The target is a chromophore lyase from Cyclobacteriaceae, possibly a single domain of it.

Target sequence: MKKTVFFLLFILSISSFALAQERILEPLKVSQIRGINVFGKPVDNQTRCVHWHSDLDIIAIKFKCCDKYYPCFSCHEEEADHEHQVWPKTEFDQKAILCGVCGTELGIQEYMNSNNTCPKCQSAFNPGCSKHYHLYFETDPKQ

Starting minibinder: QLSEEEYRELFVEAAKNRGLIEELARQMREEGFSKRERRRVLYTAEPRYKNRYGEDFPDFEDLL

Folding the sequences together gives this model.
Amino acid sequence: MKKTVFFLLFILSISSFALAQERILEPLKVSQIRGINVFGKPVDNQTRCVHWHSDLDIIAIKFKCCDKYYPCFSCHEEEADHEHQVWPKTEFDQKAILCGVCGTELGIQEYMNSNNTCPKCQSAFNPGCSKHYHLYFETDPKQ
Amino acid sequence: QLSEEEYRELFVEAAKNRGLIEELARQMREEGFSKRERRRVLYTAEPRYKNRYGEDFPDFEDLL
Repeated sequence: MKKTVFFLLFILSISSFALAQERILEPLKVSQIRGINVFGKPVDNQTRCVHWHSDLDIIAIKFKCCDKYYPCFSCHEEEADHEHQVWPKTEFDQKAILCGVCGTELGIQEYMNSNNTCPKCQSAFNPGCSKHYHLYFETDPKQ
Repeated sequence: QLSEEEYRELFVEAAKNRGLIEELARQMREEGFSKRERRRVLYTAEPRYKNRYGEDFPDFEDLL
């Protein structure tokens, strides 16, 4: 075992003790918004989840591979028994973003053009989600 | 062999040292973790780092 891996295992031992003191959010048993099921581990009725729960974390994404809304990629990957798939650009008119505040569904292109704002209820979305578009939607290669 | 959870914690605590992250990613591959498993660890480490330290987790997608 390399010295760097051994040193990191020692750090992990200390971090595991500190992790035991962190507050653990409890997922909802059932999560629906206007009759739309939200899967994974949502922790409130606005689609915040155990992974992402800032005030702006109020969307769920419908996955191309299973047609289910999840609050985030991690929620999907922890539950799914299949490889994720991204929406091709030819399907960007499809409804695949759920606003957790008002329950409106947005098209993919509509969402990308929304300036991080729900067009129906004016709630602000997390602008950092654009870093994760490649996990959900076909994107152009990075420069 | 380390578990996914142990690797997740290592990624979180090594986040500011890309050399360590590269070694961890190499170790995961050598231990037989699939690309899907490695992506899951990476993208669950990201929100954990943000929640713990209040800082953005670096982009390590190129290491998958």

All structures and binding outcomes here are computational predictions, not assay results.

## Step 1: E13Q

Q: The binder's Glu13, in helix 1, only grazes the target's Ser15. Does E13Q push predicted affinity up or down?

A: Neither direction, it seems. Gln13 grazes Ser15 just as lightly, so the charge probably matters little at this marginal contact. The starting design remains the current lead.

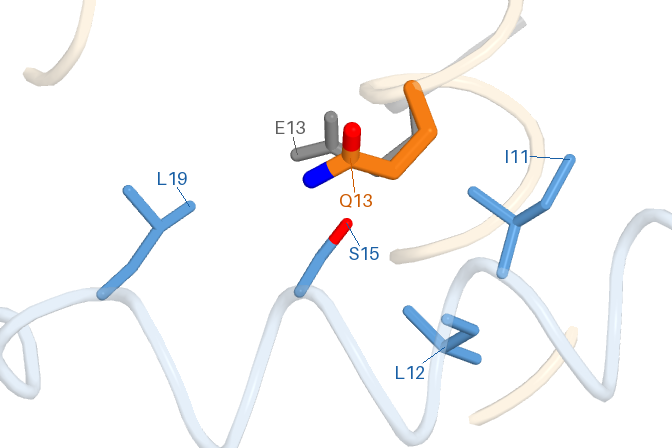
E13Q near the target's Ile11, Leu12, Ser15 and Leu19, with the old side chain gray, the new one orange and target residues blue. The close-ups each come from a single predicted structure, whose polar contacts are dashed; the text counts only contacts that most of the models share.

## Step 2: R38V

Q: The binder's Arg38, in helix 3, has no lasting contact with the target. What would you expect from R38V?

A: Expect weaker binding, and the substitution is dropped. Val38 makes no lasting contact either, so direct contacts do not explain the result. Valine suits helices poorly and may unsettle this one.

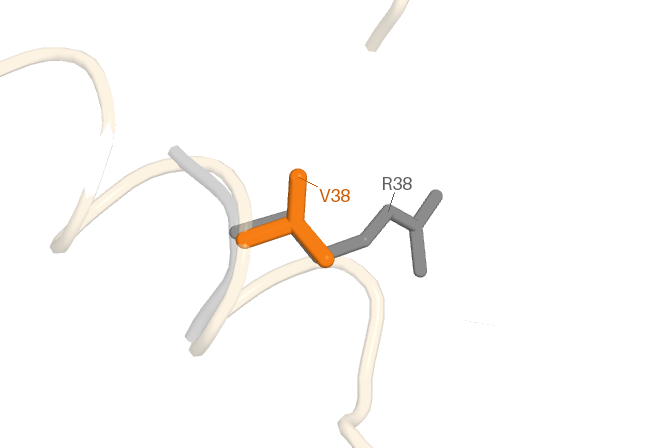
R38V, with no target residue close enough to be drawn.

## Step 3: Y43P

Q: The binder's Tyr43, in helix 3, packs against the target's Phe73, His132 and Leu135, hydrogen-bonds to His134 and makes a backbone hydrogen bond with Ser74. Is Y43P better, worse or equivalent?

A: A far worse binder, by prediction, and it is discarded. The variant cannot be placed reliably on the target. Losing the aromatic ring probably empties an important site, and proline may also distort the helix.

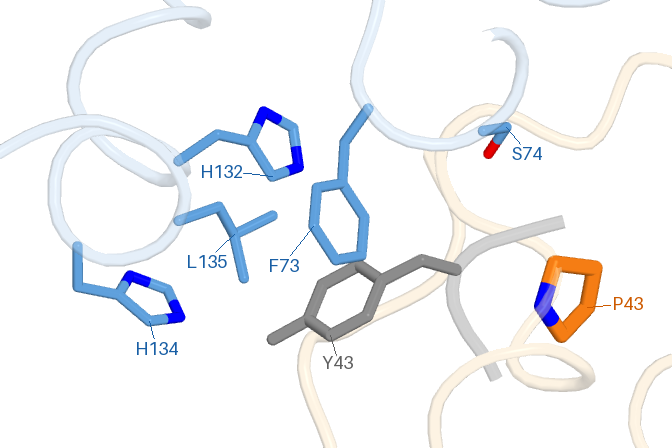
Y43P laid onto the earlier design's pose, beside the target's Phe73, Ser74, His132, His134 and Leu135.

## Step 4: E13D and Y43Q

Q: The binder's Glu13 brushes the target's Ser15, while its Tyr43 sits among Phe73, Ser74, His132, His134 and Leu135. Do E13D and Y43Q together raise or lower predicted affinity?

A: They lower it sharply, so the current lead stands. Again no trustworthy bound structure emerges. The substitutions are not separated, but step 3 makes the missing tyrosine the likelier cause: glutamine tolerates a helix and can hydrogen-bond, yet lacks the ring's broad surface.

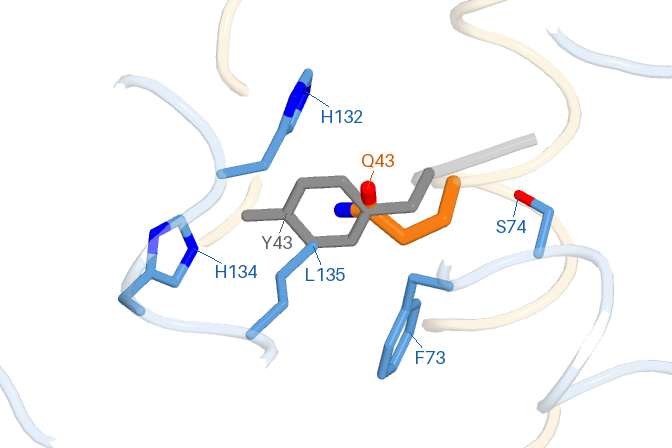
Y43Q with the target's Phe73, Ser74, His132, His134 and Leu135.

## Step 5: T44A

Q: The binder's Thr44, in helix 3, rests against the target's Ser74 and Glu78. What would you expect from T44A?

A: Expect stronger binding, and this becomes the current lead. Ala44 only skims Ser74. The binder's Asn51 gains a hydrogen bond to the target's His53, though some contacts elsewhere disappear, including Glu61's bond to the target's His134. Alanine favors a helix more than threonine does, and its smaller size may let the helix settle more comfortably.

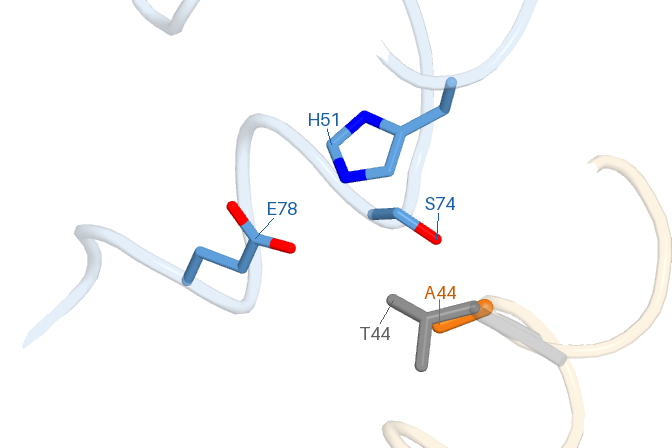
T44A beside the target's His51, Ser74 and Glu78.

## Step 6: L2V and R52V

Q: The binder's Leu2, in a loop, touches the target's Leu9. Its Arg52, in helix 3, lies against Leu19 and forms a salt bridge with Glu22. Is L2V with R52V better, worse or equivalent?

A: Equivalent in predicted binding, and neither is kept. Val2 touches the target's Met1 instead, while Val52 packs against Leu19 and Glu22. The salt bridge looks dispensable, although new packing from the binder's helix 2 may offset its loss.

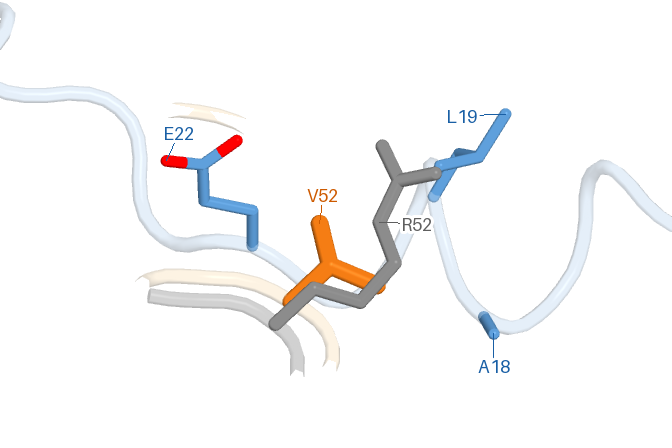
R52V near the target's Ala18, Leu19 and Glu22.

## Step 7: E46Q

Q: The binder's Glu46, in helix 3, packs against the target's Trp52 and His132 and hydrogen-bonds to that histidine. Which way does E46Q move predicted affinity?

A: Down, so Glu46 stays. Gln46 keeps the hydrogen bond but loses the packing on both rings. Since the side chains are nearly the same size, the carboxylate may be a better partner for histidine and help hold the chain in place.

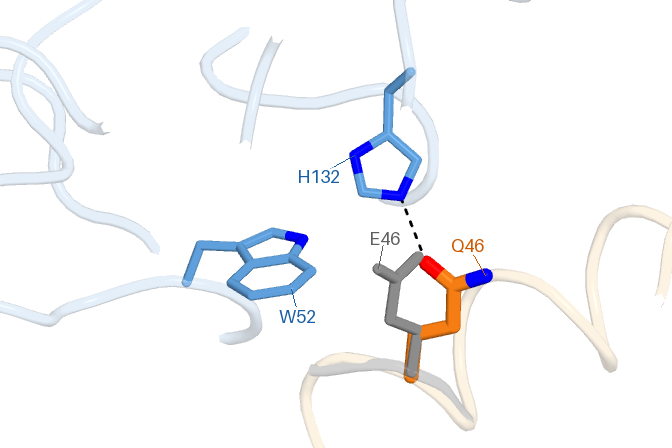
E46Q with the target's Trp52 and His132.

## Step 8: Q27I and R40Q

Q: The binder's Gln27, in helix 2, lightly touches the target's Val5, and its Arg40, in helix 3, lies against Glu77. What would you expect from Q27I with R40Q?

A: Expect much weaker binding, and both are dropped. Ile27 packs on Val5 and Gln40 still meets Glu77, but the binder's Asn51 loses its hydrogen bonds to the target's His51 backbone and His53. Removing a positive charge beside Glu77 is a plausible cause, though this step cannot separate the substitutions.

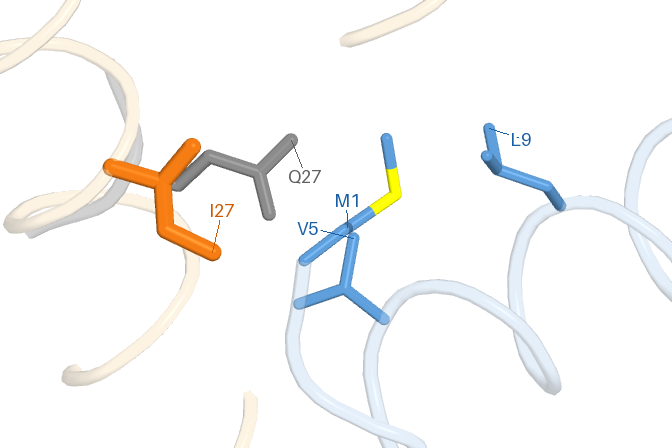
Q27I near the target's Met1, Val5 and Leu9.

## Step 9: I21M and P47S

Q: The binder's Ile21, in helix 2, has no persistent target contact, while its Pro47, in helix 3, packs against the target's His51 and Trp52. How do you rate I21M with P47S?

A: A better binder, as modelled, and both join T44A in the current lead. Met21 stays clear of the target, and Ser47 keeps the proline's partners. The binder's Arg39, Lys50 and Glu61 pick up the target's His84, Trp52 and His134 respectively, while the Tyr43–Ser74 and Asn51–His53 hydrogen bonds are lost. Replacing proline may relax helix 3, but neither substitution can be credited alone.

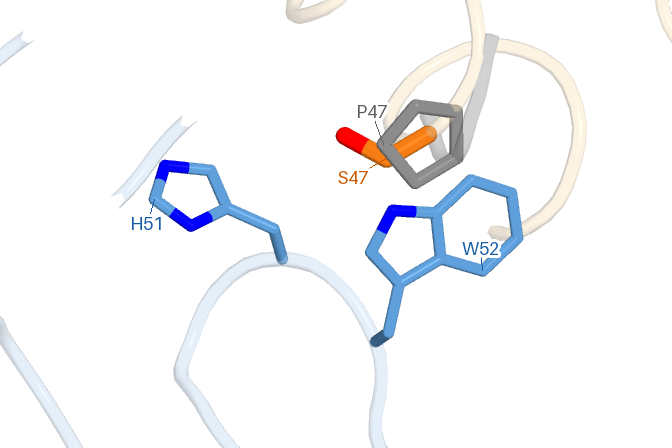
P47S beside the target's His51 and Trp52.

## Step 10: E46S

Q: In the current lead, Glu46 still lies against the target's Trp52 and His132, with a hydrogen bond to the latter. Does E46S send predicted affinity up or down?

A: Down, and it is set aside. Ser46 only brushes Trp52 and loses His132 altogether. Serine is probably too short to span this site.

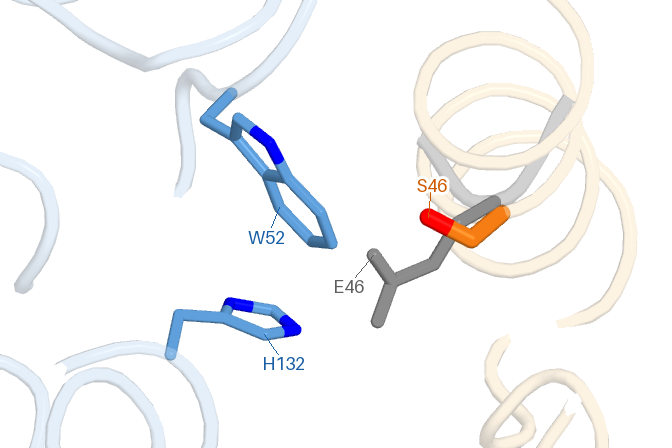
E46S with the target's Trp52 and His132.

## Step 11: R36L and K50V

Q: The binder's Arg36 forms a salt bridge with the target's Glu77, hydrogen-bonds to the backbone of Ala80 and His82, and packs against Glu83. Its Lys50, also in helix 3, rests on Trp52. What would you expect from R36L with K50V?

A: Expect far weaker binding, so the current lead holds. Val50 still touches Trp52, but Leu36 retains only the Glu83 contact. The lost polar network is the likelier cause, since leucine offers neither charge nor side-chain hydrogen bonds, although K50V may contribute.

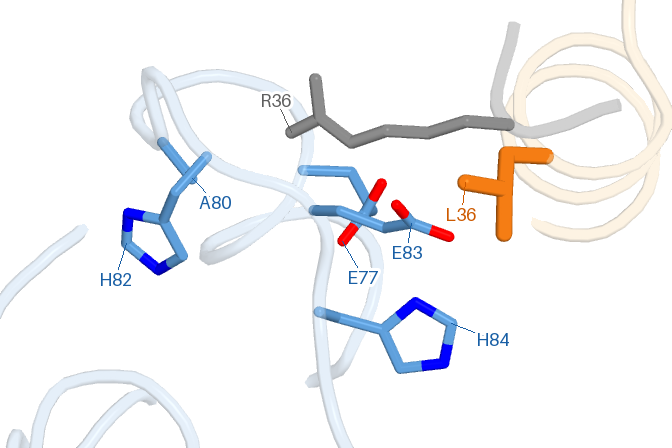
R36L among the target's Glu77, Ala80, His82, Glu83 and His84.

## Step 12: E46F

Q: The binder's Glu46 combines packing on the target's Trp52 and His132 with a hydrogen bond to His132. Is E46F better, worse or equivalent?

A: A worse binder, by prediction, and it is not kept. Phe46 packs against both rings but cannot supply the hydrogen bond, and the binder's Asp56 loses a salt bridge to the target's Lys131. Packing alone appears insufficient here.

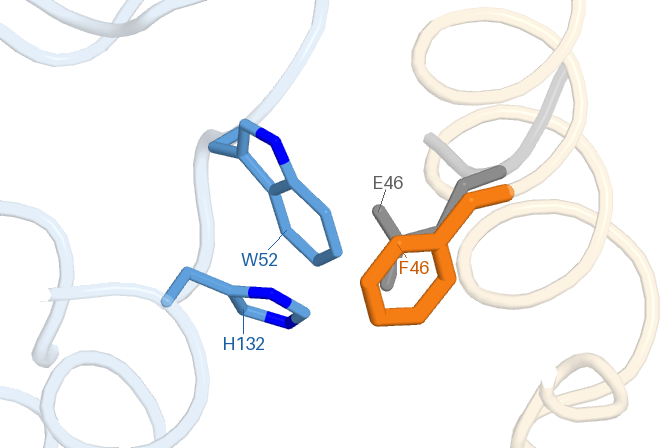
E46F beside the target's Trp52 and His132.

## Step 13: L2V and E46F

Q: The binder's Leu2 touches the target's Leu9, and its Glu46 engages Trp52 and His132. Does pairing L2V with E46F move predicted affinity up or down from the current lead?

A: Down, and both are dropped. Val2 keeps the Leu9 contact, while Phe46 again packs without hydrogen-bonding and the Asp56–Lys131 salt bridge again disappears. Given step 12, E46F probably accounts for the decline.

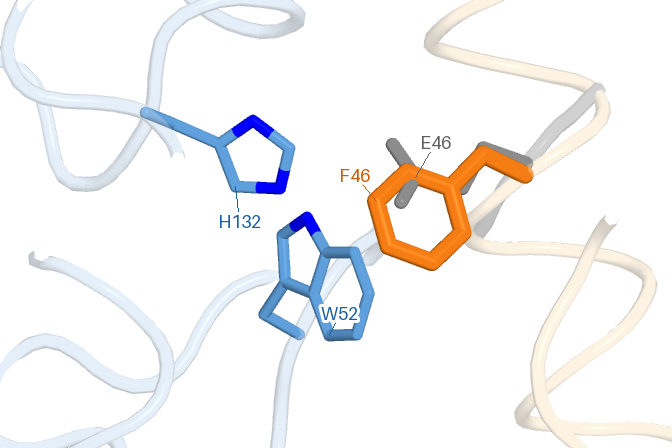
E46F in the double variant, with the target's Trp52 and His132.

## Step 14: E46D

Q: The binder's Glu46 lies along the target's Trp52 and His132, offering its carboxylate to the histidine. What would you expect from E46D?

A: Weaker binding is predicted, so glutamate remains. Asp46 keeps the charge, the hydrogen bond and the Trp52 contact, but no longer packs against His132. Together, the variants suggest that this site needs both the carboxylate and the length of glutamate.

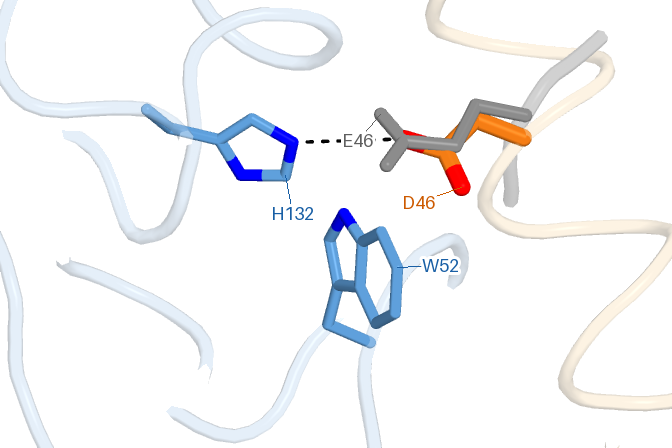
E46D with the target's Trp52 and His132.

## Step 15: R40Q

Q: The binder's Arg40 packs against the target's Glu77. Is R40Q alone better, worse or equivalent?

A: A far worse binder in the model, and it is discarded. Gln40 still touches Glu77 and nothing else shifts, so the contacts do not explain the drop. Arginine's charge may complement the acidic Glu77 and Glu78 even without a steady salt bridge. R40Q could therefore account for step 8 as well.

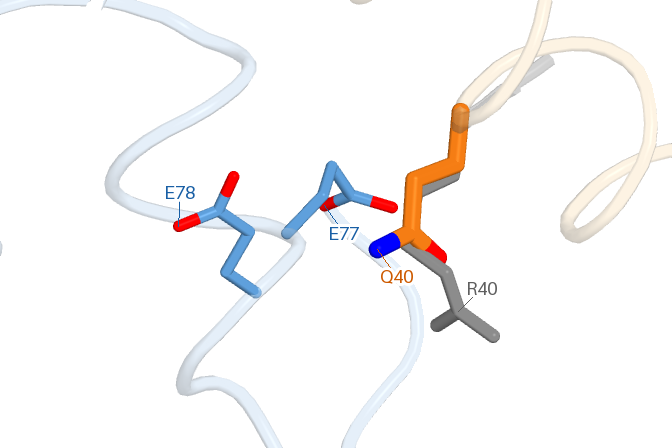
R40Q near the target's Glu77 and Glu78.

## Step 16: R26D and E61N

Q: The binder's Arg26, in helix 2, sits near the target's similarly charged Lys2, and its Glu61, in a loop, hydrogen-bonds to His134. Do R26D and E61N push predicted affinity up or down?

A: Neither direction, it seems, and the current lead is unchanged. Asp26 only grazes Lys2, and Asn61 only grazes His134. Relief of repulsion may cancel the lost hydrogen bond, or both contacts may matter little.

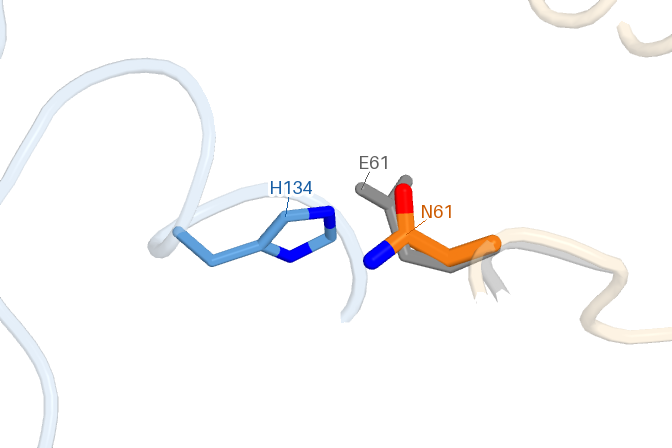
E61N beside the target's His134.

## What the target wants

The best design comes from step 9 and carries I21M, T44A and P47S. It is predicted to bind far better than the start, with a confidently modelled interface.

Final sequence: QLSEEEYRELFVEAAKNRGLMEELARQMREEGFSKRERRRVLYAAESRYKNRYGEDFPDFEDLL

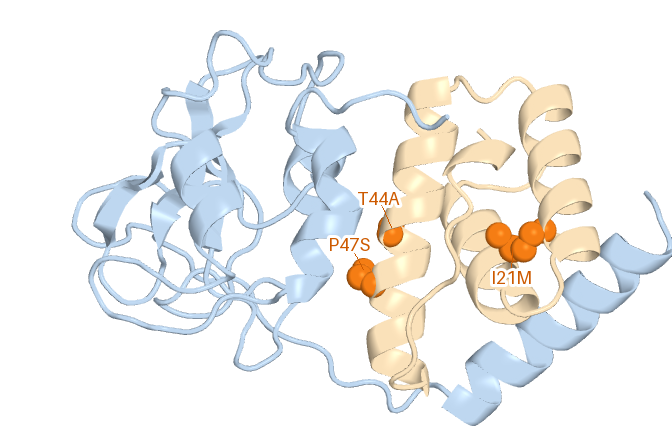
The final complex, with the target pale blue, the binder pale orange and side chains that differ from the start as orange spheres.

The predictions favor an interface carried by the binder's helix 3. They call for arginine at 36 to engage the target's Glu77 and nearby backbone, and arginine at 40 beside the same acidic patch. Position 43 suits tyrosine, whose ring packs against Phe73, His132 and Leu135 while it hydrogen-bonds to His134. Position 46 suits glutamate, which both packs on Trp52 and His132 and bonds to the histidine. Alanine is favored over threonine at 44, and serine at 47 is favored in combination with methionine at 21.

Away from that helix, the binder's Leu10, Leu20 and Leu24 cover the target's Leu8, though these positions are untested. Positions 2, 13, 26, 52 and 61 appear more tolerant, mostly on the evidence of paired substitutions.

The predictions argue against neutralizing Arg36 or Arg40, removing the ring of Tyr43, making Glu46 shorter, neutral or aromatic, and placing valine at 38, even though that position faces no steady target partner.